Scientist: The surface this binder covers combines an exposed strand, short helical stretches and loops bearing aromatic and aliphatic side chains. It belongs to the tail assembly chaperone gp38 from Enterobacterales, possibly just one domain of it.

The target sequence is: MKFVNAKIYRPNERKFGEDAIYFISADGEDWYDSYGKFSQQYKLCIEPDSGVVRSVSEDAGRLYPAGFTVVEVDQLPDGFSIDGNWCYADGHVIKRMPTQEELIAQAERQKQTLLTAAANAIAPLQDAVDIGDATPEEVARLQDWKAFRVAVSRVNTAEVPVLFPNIPENR

The starting design, a 69-residue minibinder, is: MSKKTEHMFGGRLVVIEFISPGRYRFTAYAYKNGKEDKLLAEKEIEVDNSELINPELHKYIREFFKLLQ

Modelled complex:
């Protein structure tokens, strides 16, 4: 059973009072007449266009359907959550494929993580050099981290998939 | 028994926990790195849950969402 493209509305006959929130499907069905017809274990609010799962309940009455399509399944995949990485398609919940924009954003976050790690590793090594107290091993590590940081800074995250250089090994 | 309902609302995880007939606990978390993070709000509510259909719950859900904005 599906409750397609639910919206808040004001029915002519408000059975549960003026203050209750009423929902209508694209097919003209009222939510309160409909949600008792679900029979599968899990009820999901999904984004109508993408199918991304935004809510999950075993009790449809606890869902807030406005802005969603409500669907049902008997099983959820291992590792399922409402983190935006799961979609409903053809009666099943499956892993969502990231969009190009999301892949670019993910690559940019990884780039910033690596630049931060390099900065944190470089700072004490650079201090040791600056005060004239660096060992030959510290100088070599400093050079390795600086080369890594330069290589990471040059990665073009607008062209996915990206390949980042390997983090330097401790010596 | 699953007693929990989860909503992702505006980058926040909202959990509705069934305690007993007519009694629910609402909890909101910041959501970061694929999991709940900081507790933002918590509230217990009581509604008339003697019927199969309970529209009062939706009013409390909407009010709780507004509290998070």
């Amino acid at each position: 059973m599906k409750f397609v493209n639910a919206k808040i509305y004001r029915p002519n006959e408000r059975k549960f009072g003026e203050d209750a929130i009423y929902f209508i499907s694209a097919d003209g069905e009222d939510w309160y007449d409909s949600y008792g017809k679900f029979s599968q274990q899990y009820k999901l609010c999904i984004e109508p266009d993408s199918g991304v799962v935004r809510s999950v309940s075993e009790d449809a009455g606890r869902l807030y359907p406005a802005g969603f399509t409500v669907v049902e399944v008997d099983q959820l995949p291992d590792g399922f959550s409402i983190d935006g990485n799961w979609c409903y398609a053809d009666g099943h919940v499956i892993k969502r494929m990231p969009t190009q924009e999301e892949l670019i954003a993910q690559a940019e976050r990884q780039k910033q993580t690596l630049l931060t790690a390099a900065a944190n590793a470089i700072a004490p090594l650079q201090d040791a050099v600056d005060i004239g107290d660096a060992t030959p091993e510290e100088v070599a590590r400093l050079q390795d981290w600086k080369a890594f940081r330069v290589a990471v800074s040059r990665v073009n995250t607008a062209e996915v998939p990206v390949l980042f250089p390997n983090i330097p090994e401790n010596r | 028994m699953s007693k929990k309902t989860e909503h992702m609302f505006g980058g926040r995880l909202v959990v509705i926990e069934f305690i007993s007939p007519g009694r629910y606990r609402f909890t909101a978390y910041a959501y970061k790195n694929g999991k709940e993070d900081k507790l933002l709000a918590e509230k217990e509510i009581e509604v008339d849950n003697s019927e199969l259909i309970n529209p009062e719950l939706h009013k409390y859900i909407r009010e709780f969402f507004k509290l998070l904005q």

How do they fit together?

Colleague: The binder's first strand pairs with the target strand running from Arg54 to Ser57, near the target's Ile82. The binder's helix lies across the target's Phe16, Tyr32, Arg62 and Tyr64. Every structure and outcome here is computed, with a model's assessment of the interface standing in for an experiment.

Scientist: What happens when the binder's phenylalanine 65 goes to isoleucine?

Colleague: That change is predicted to be neutral. Phe65, in the helix, rests against the target's Tyr64, while isoleucine makes no lasting contact. The aromatic contact seems dispensable, but dropping it gains nothing, so the parent sequence, our best design so far, stays the same.

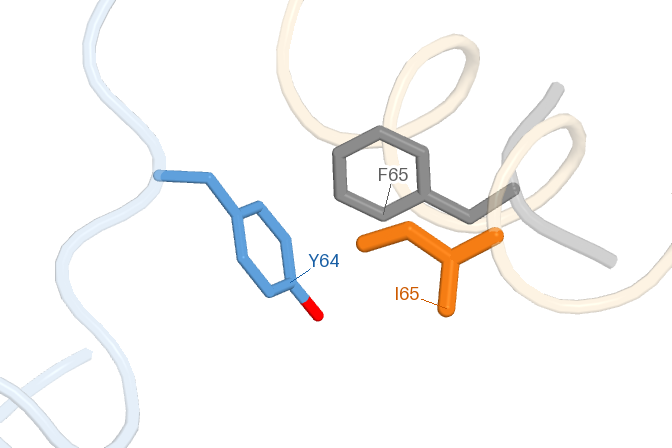
Phenylalanine 65 to isoleucine beside the target's Tyr64, with the old side chain in gray, the new one in orange and target residues in blue. Only one of the repeated predictions is pictured each time, with dashes for its possible hydrogen bonds; the text follows the consensus of the predictions, so the two can differ.

Scientist: And leucine 13 to valine?

Colleague: This mutant is predicted to bind much more weakly. Leu13 reaches from the binder's second strand to the target's Ile82. With valine, the binder cannot be placed reliably, so there are no new contacts to read. A shorter side chain may leave that hydrophobic patch poorly covered.

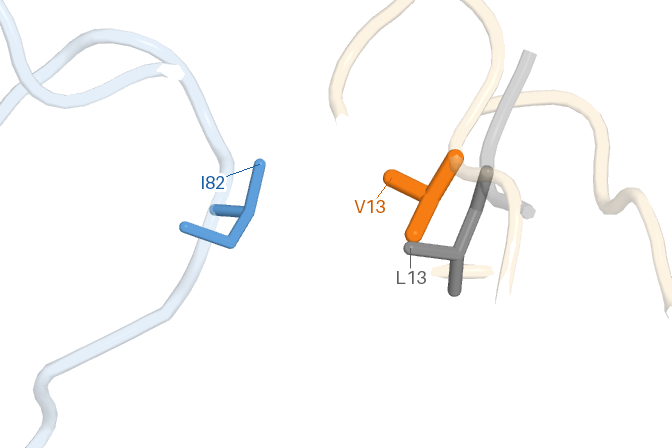
Leucine 13 to valine, with the target's Ile82.

Scientist: How about isoleucine 61 to phenylalanine?

Colleague: It comes out behind in the prediction. Both side chains touch the target's Tyr64 from the helix. With phenylalanine, though, the binder's Arg62 loses its contact with that tyrosine and the binder's His7 picks one up. The bulkier ring may disturb the packing around it.

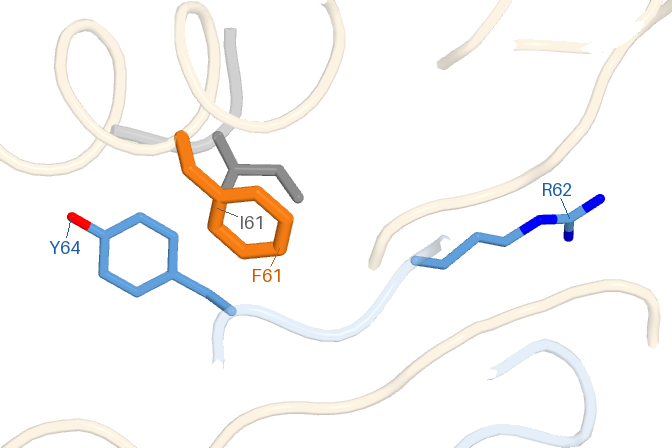
Isoleucine 61 to phenylalanine, with the target's Arg62 and Tyr64.

Scientist: What about isoleucine 61 to leucine?

Colleague: The prediction is neutral, and the parent sequence keeps isoleucine. Leucine holds the same contact with the target's Tyr64. Taken with phenylalanine, this suggests that a medium-sized aliphatic side chain suits the spot, with some freedom in its branching.

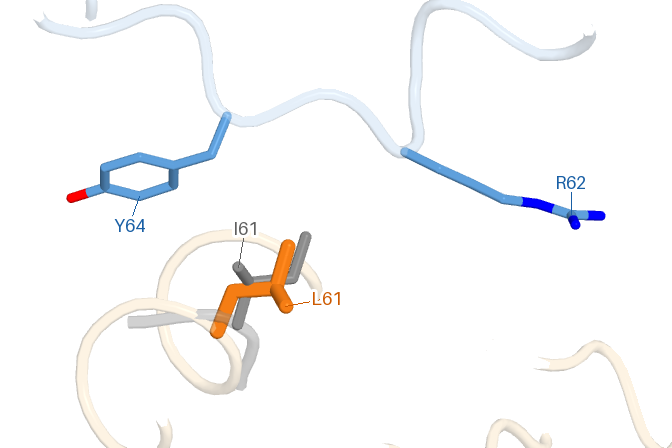
Isoleucine 61 to leucine, with the target's Arg62 and Tyr64.

Scientist: On the binder's first strand, what does methionine 8 to leucine do?

Colleague: It is predicted to be strongly deleterious. Met8 forms a backbone hydrogen bond with the target's Arg54 and lays its side chain against the target's Ile82. The leucine mutant has no trustworthy modelled position. Leucine offers the same backbone, so I suspect the fit needs methionine's long, flexible, unbranched shape.

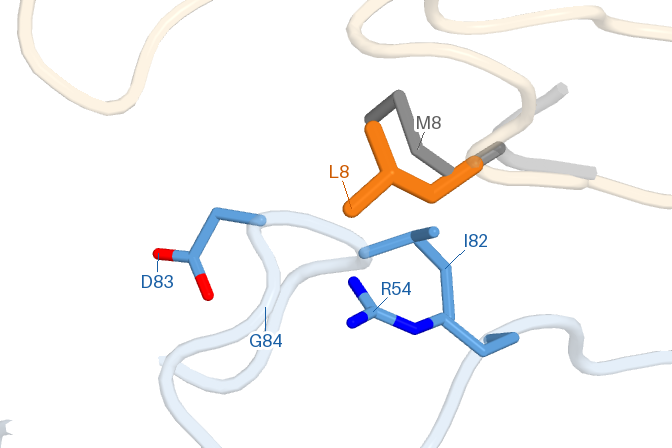
Methionine 8 to leucine, with the target's Arg54, Ile82, Asp83 and Gly84.

Scientist: How does glutamate 56 to methionine fare?

Colleague: It is predicted to improve binding, and the mutant becomes the parent sequence. Neither side chain at this helix position stays in contact with the target, so the effect looks indirect. The binder's Leu52 now meets the target's Phe16, and the binder's Asn54 hydrogen bonds to the target's Tyr35 and touches its Gly61. Meanwhile, the binder's Phe18 and Ile53 lose contact with the target's Arg62 and Tyr35, respectively. The start of the helix may settle differently, though the contacts don't say why.

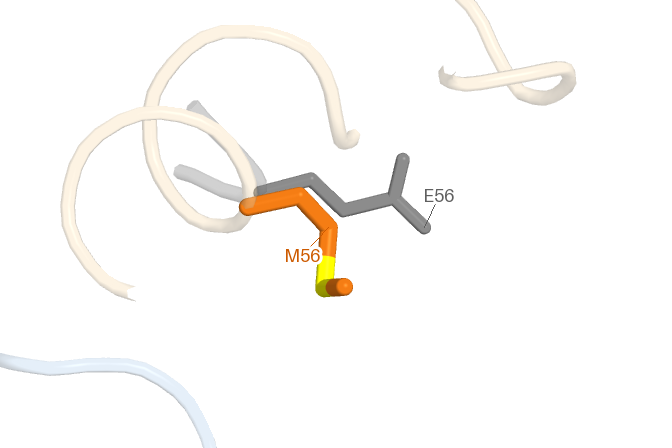
Glutamate 56 to methionine, with no target residue near enough to be shown.

Scientist: With Met56 in place, what about threonine 5 to glutamate?

Colleague: That is computed to be highly unfavorable. Thr5, on the first strand, hydrogen bonds to the target's Ser57 and Arg62. Glutamate keeps the serine bond and forms a salt bridge with the arginine. However, the backbone bond between the binder's Glu6 and the target's Val56 disappears, as does the contact of the binder's His7 with the target's Leu63. Fitting the longer side chain probably costs more in strand pairing than the charge attraction returns.

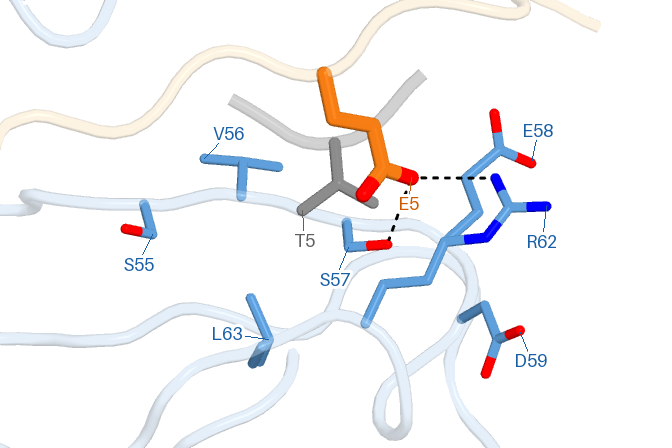
Threonine 5 to glutamate, with target residues including Val56, Ser57 and Arg62.

Scientist: And leucine 57 to lysine?

Colleague: The mutant falls far behind in the prediction. Leu57 lies against the target's Arg62 from the helix, and with lysine the model finds no dependable arrangement of the complex. Plausibly, the change both weakens nonpolar packing along the arginine and puts a positive charge beside another.

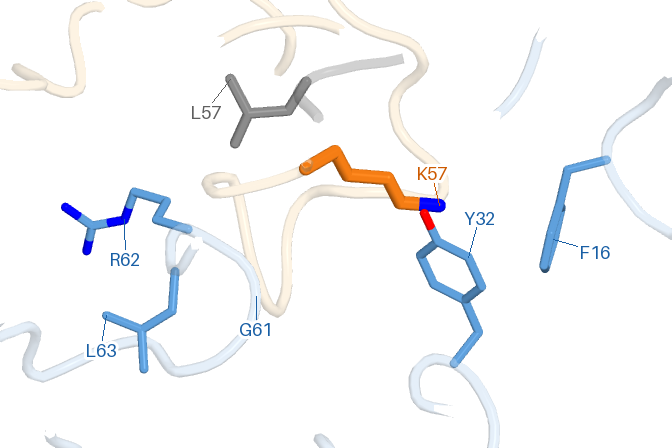
Leucine 57 to lysine, overlaid on the earlier design's pose, with target residues including Tyr32, Gly61 and Arg62.

Scientist: What is the effect of histidine 7 to methionine?

Colleague: It is predicted to be neutral, so histidine stays. From the first strand, His7 hydrogen bonds to the target's Ser55 and the backbone of its Arg62, and touches its Ser55 and Leu63. Methionine only rests against Ser55. Those hydrogen bonds apparently add little overall, perhaps because polar groups must give up water to form them.

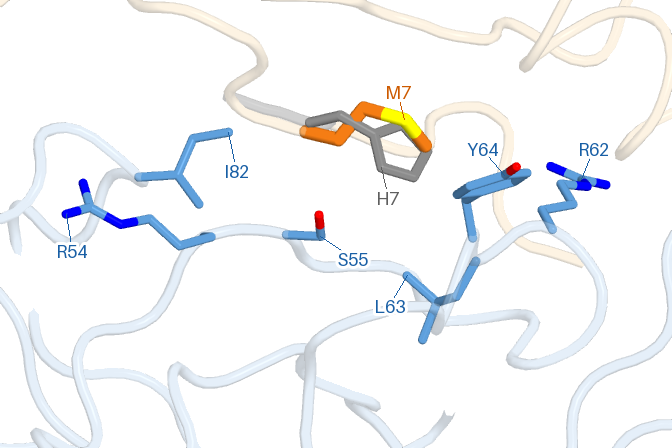
Histidine 7 to methionine, with target residues including Ser55, Arg62 and Leu63.

Scientist: And histidine 7 to tryptophan?

Colleague: This one is predicted to impair binding. Tryptophan still touches the target's Ser55 and Leu63 and also reaches its Cys45, Tyr64 and Phe68, but lacks histidine's hydrogen bonds. Methionine loses those without penalty, so the large, rigid ring is the likelier problem. Touching more of the target need not mean fitting it better.

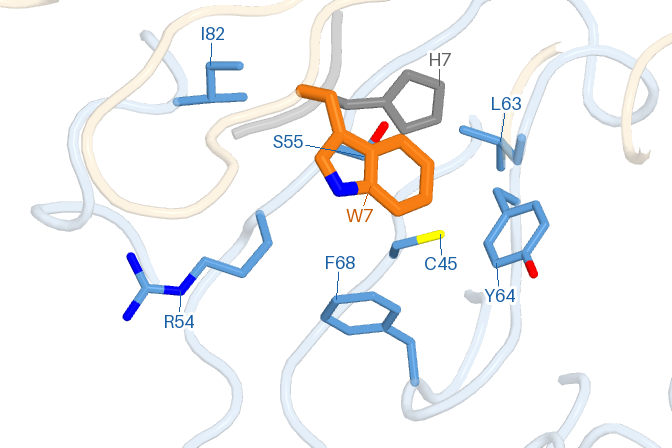
Histidine 7 to tryptophan, with target residues including Cys45, Ser55, Leu63, Tyr64 and Phe68.

Scientist: What does threonine 5 to tyrosine give?

Colleague: Much weaker predicted binding. Tyrosine trades threonine's hydrogen bonds with the target's Ser57 and Arg62 for bonds to its Ser55 and the backbone of its Tyr64, and extends to its Leu63. As with glutamate, the binder's Glu6 loses its backbone bond to the target's Val56. Both results suggest that a larger residue here pries at the paired strands.

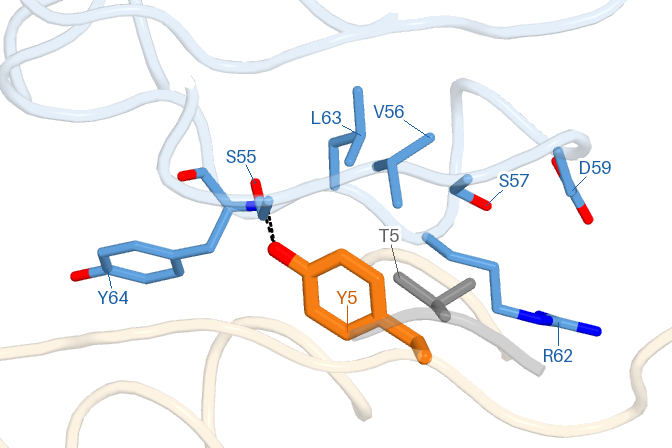
Threonine 5 to tyrosine, with target residues including Ser55, Val56, Ser57, Arg62 and Tyr64.

Scientist: How about glutamate 51 to aspartate?

Colleague: It is computed to be neutral and is not carried forward. Either acid, in the loop before the helix, only grazes the target's Phe16. The binder's Phe18 regains contact with the target's Arg62, without evident benefit. Keeping the charge while shortening a peripheral side chain seems to matter little.

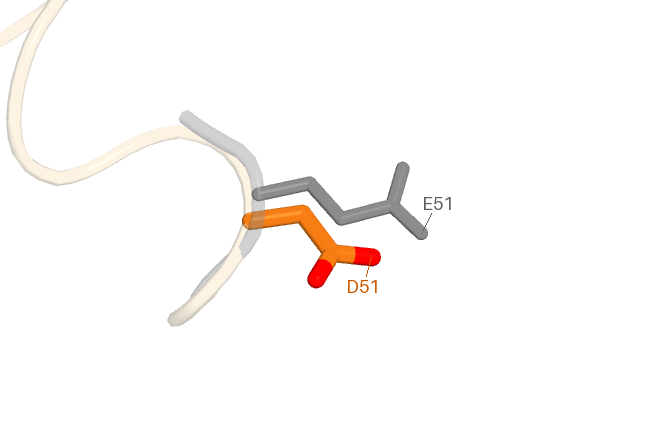
Glutamate 51 to aspartate, with no target residue close enough to appear.

Scientist: What happens with proline 55 to leucine?

Colleague: The change is predicted to be very deleterious. Pro55, near the start of the helix, nestles against the target's Phe16 and Tyr32. Leucine keeps those contacts and adds the target's Ala20, but the binder's Leu52 comes away from Phe16. Proline's compact ring packs well against aromatic rings and restrains the backbone, and hydrophobicity alone may not replace that.

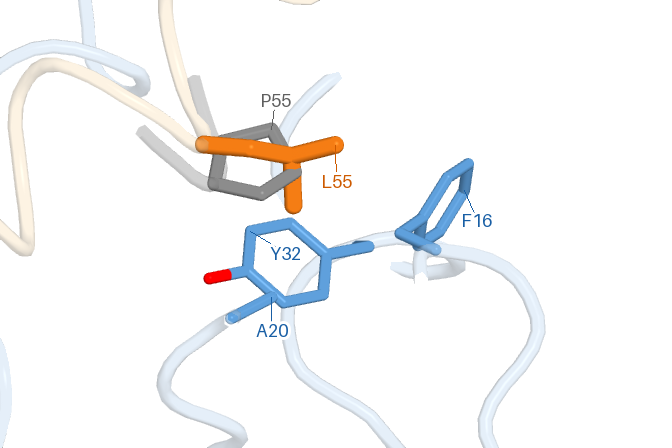
Proline 55 to leucine, with the target's Phe16, Ala20 and Tyr32.

Scientist: And proline 55 to serine?

Colleague: It also comes out far behind in the prediction. The binder shifts, and serine leaves the target's Phe16 and Tyr32 to touch its Ala20 and hydrogen bond to the backbone of its Ile21. The binder's Leu52 loses Phe16, and the binder's Asn54 changes partners. Since both a larger nonpolar residue and a small polar one fare badly, proline's particular shape and rigidity probably matter.

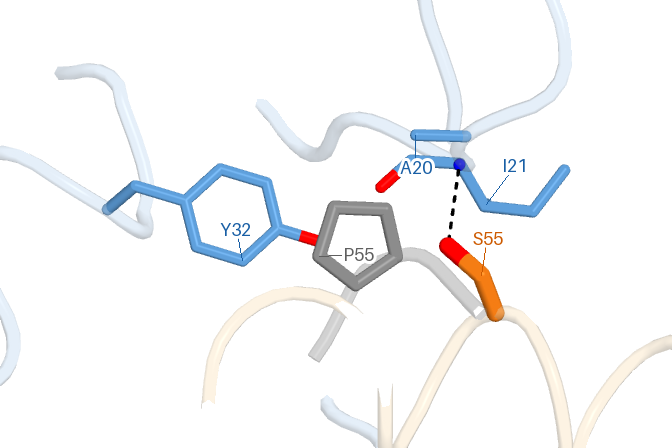
Proline 55 to serine, with the old binder overlaid on the new pose and the target's Ala20, Ile21 and Tyr32.

Scientist: What about leucine 13 to serine?

Colleague: It is predicted to impair binding severely. Serine gives up leucine's contact with the target's Ile82 and finds no stable replacement. The binder's Glu6 also loses Ile82, and the binder's His7 loses the target's Leu63. Together with valine, this suggests that position 13 needs enough nonpolar length to reach Ile82, and may support its neighbors too.

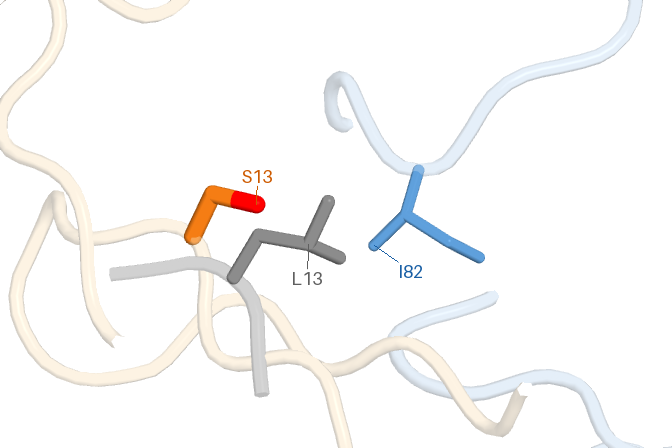
Leucine 13 to serine, with the target's Ile82.

Scientist: And glutamate 6 to leucine?

Colleague: This mutant is predicted to bind much more tightly, and it becomes the parent sequence. Glu6, on the first strand, pairs with the backbone of the target's Val56 and touches its Ile82. Leucine retains both, adds side-chain packing against Val56 and makes a backbone hydrogen bond to the target's Ser55. Elsewhere, the binder's Phe18 returns to the target's Arg62, and the binder's Asn54 swaps its hydrogen bond to the target's Tyr35 for one to the backbone of the target's Gly61. The likely reason for the gain is that a nonpolar side chain suits the valine and isoleucine far better than a charged one does.

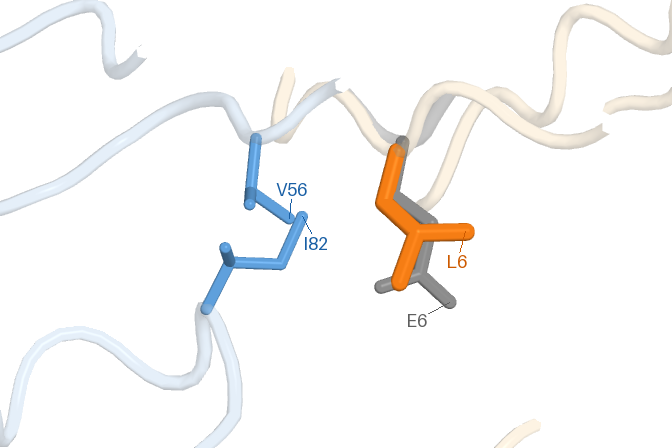
Glutamate 6 to leucine, with the target's Val56 and Ile82.

Scientist: Which design is best overall?

Colleague: The one combining glutamate 56 to methionine with glutamate 6 to leucine. It comes out far ahead of the starting design in the prediction, and its interface is modelled with confidence.

Its sequence is: MSKKTLHMFGGRLVVIEFISPGRYRFTAYAYKNGKEDKLLAEKEIEVDNSELINPMLHKYIREFFKLLQ

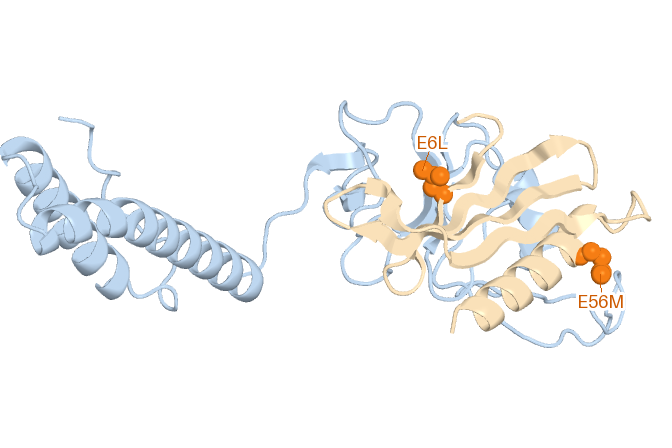
The whole final complex, with the target in pale blue, the binder in pale orange and the side chains that differ from the start as orange spheres.

Scientist: So what does this target want from a binder?

Colleague: The predictions favor intact backbone pairing with the target's Arg54 to Val56, a compact threonine at binder position 5, and hydrophobic cover for the target's Val56 and Ile82. The binder's Leu6 touches both, while its Met8 and Leu13 close in on Ile82.

On the helix, they favor Pro55 against the target's Phe16 and Tyr32, nonpolar Leu57 along the target's Arg62, and isoleucine or leucine at position 61 beside the target's Tyr64. Methionine is preferred to glutamate at binder position 56, apparently indirectly. The binder's His58 bonds to the target's Tyr32 and nearby backbone, but no mutant tests its importance. Binder positions 7, 51 and 65 tolerate some substitution.

They disfavor large rings at binder positions 5, 7 and 61, shorter side chains at 13, leucine at 8, lysine at 57 and replacing the proline. Even a new salt bridge or a wider reach is predicted to be a poor trade when the strand pairing loosens with it.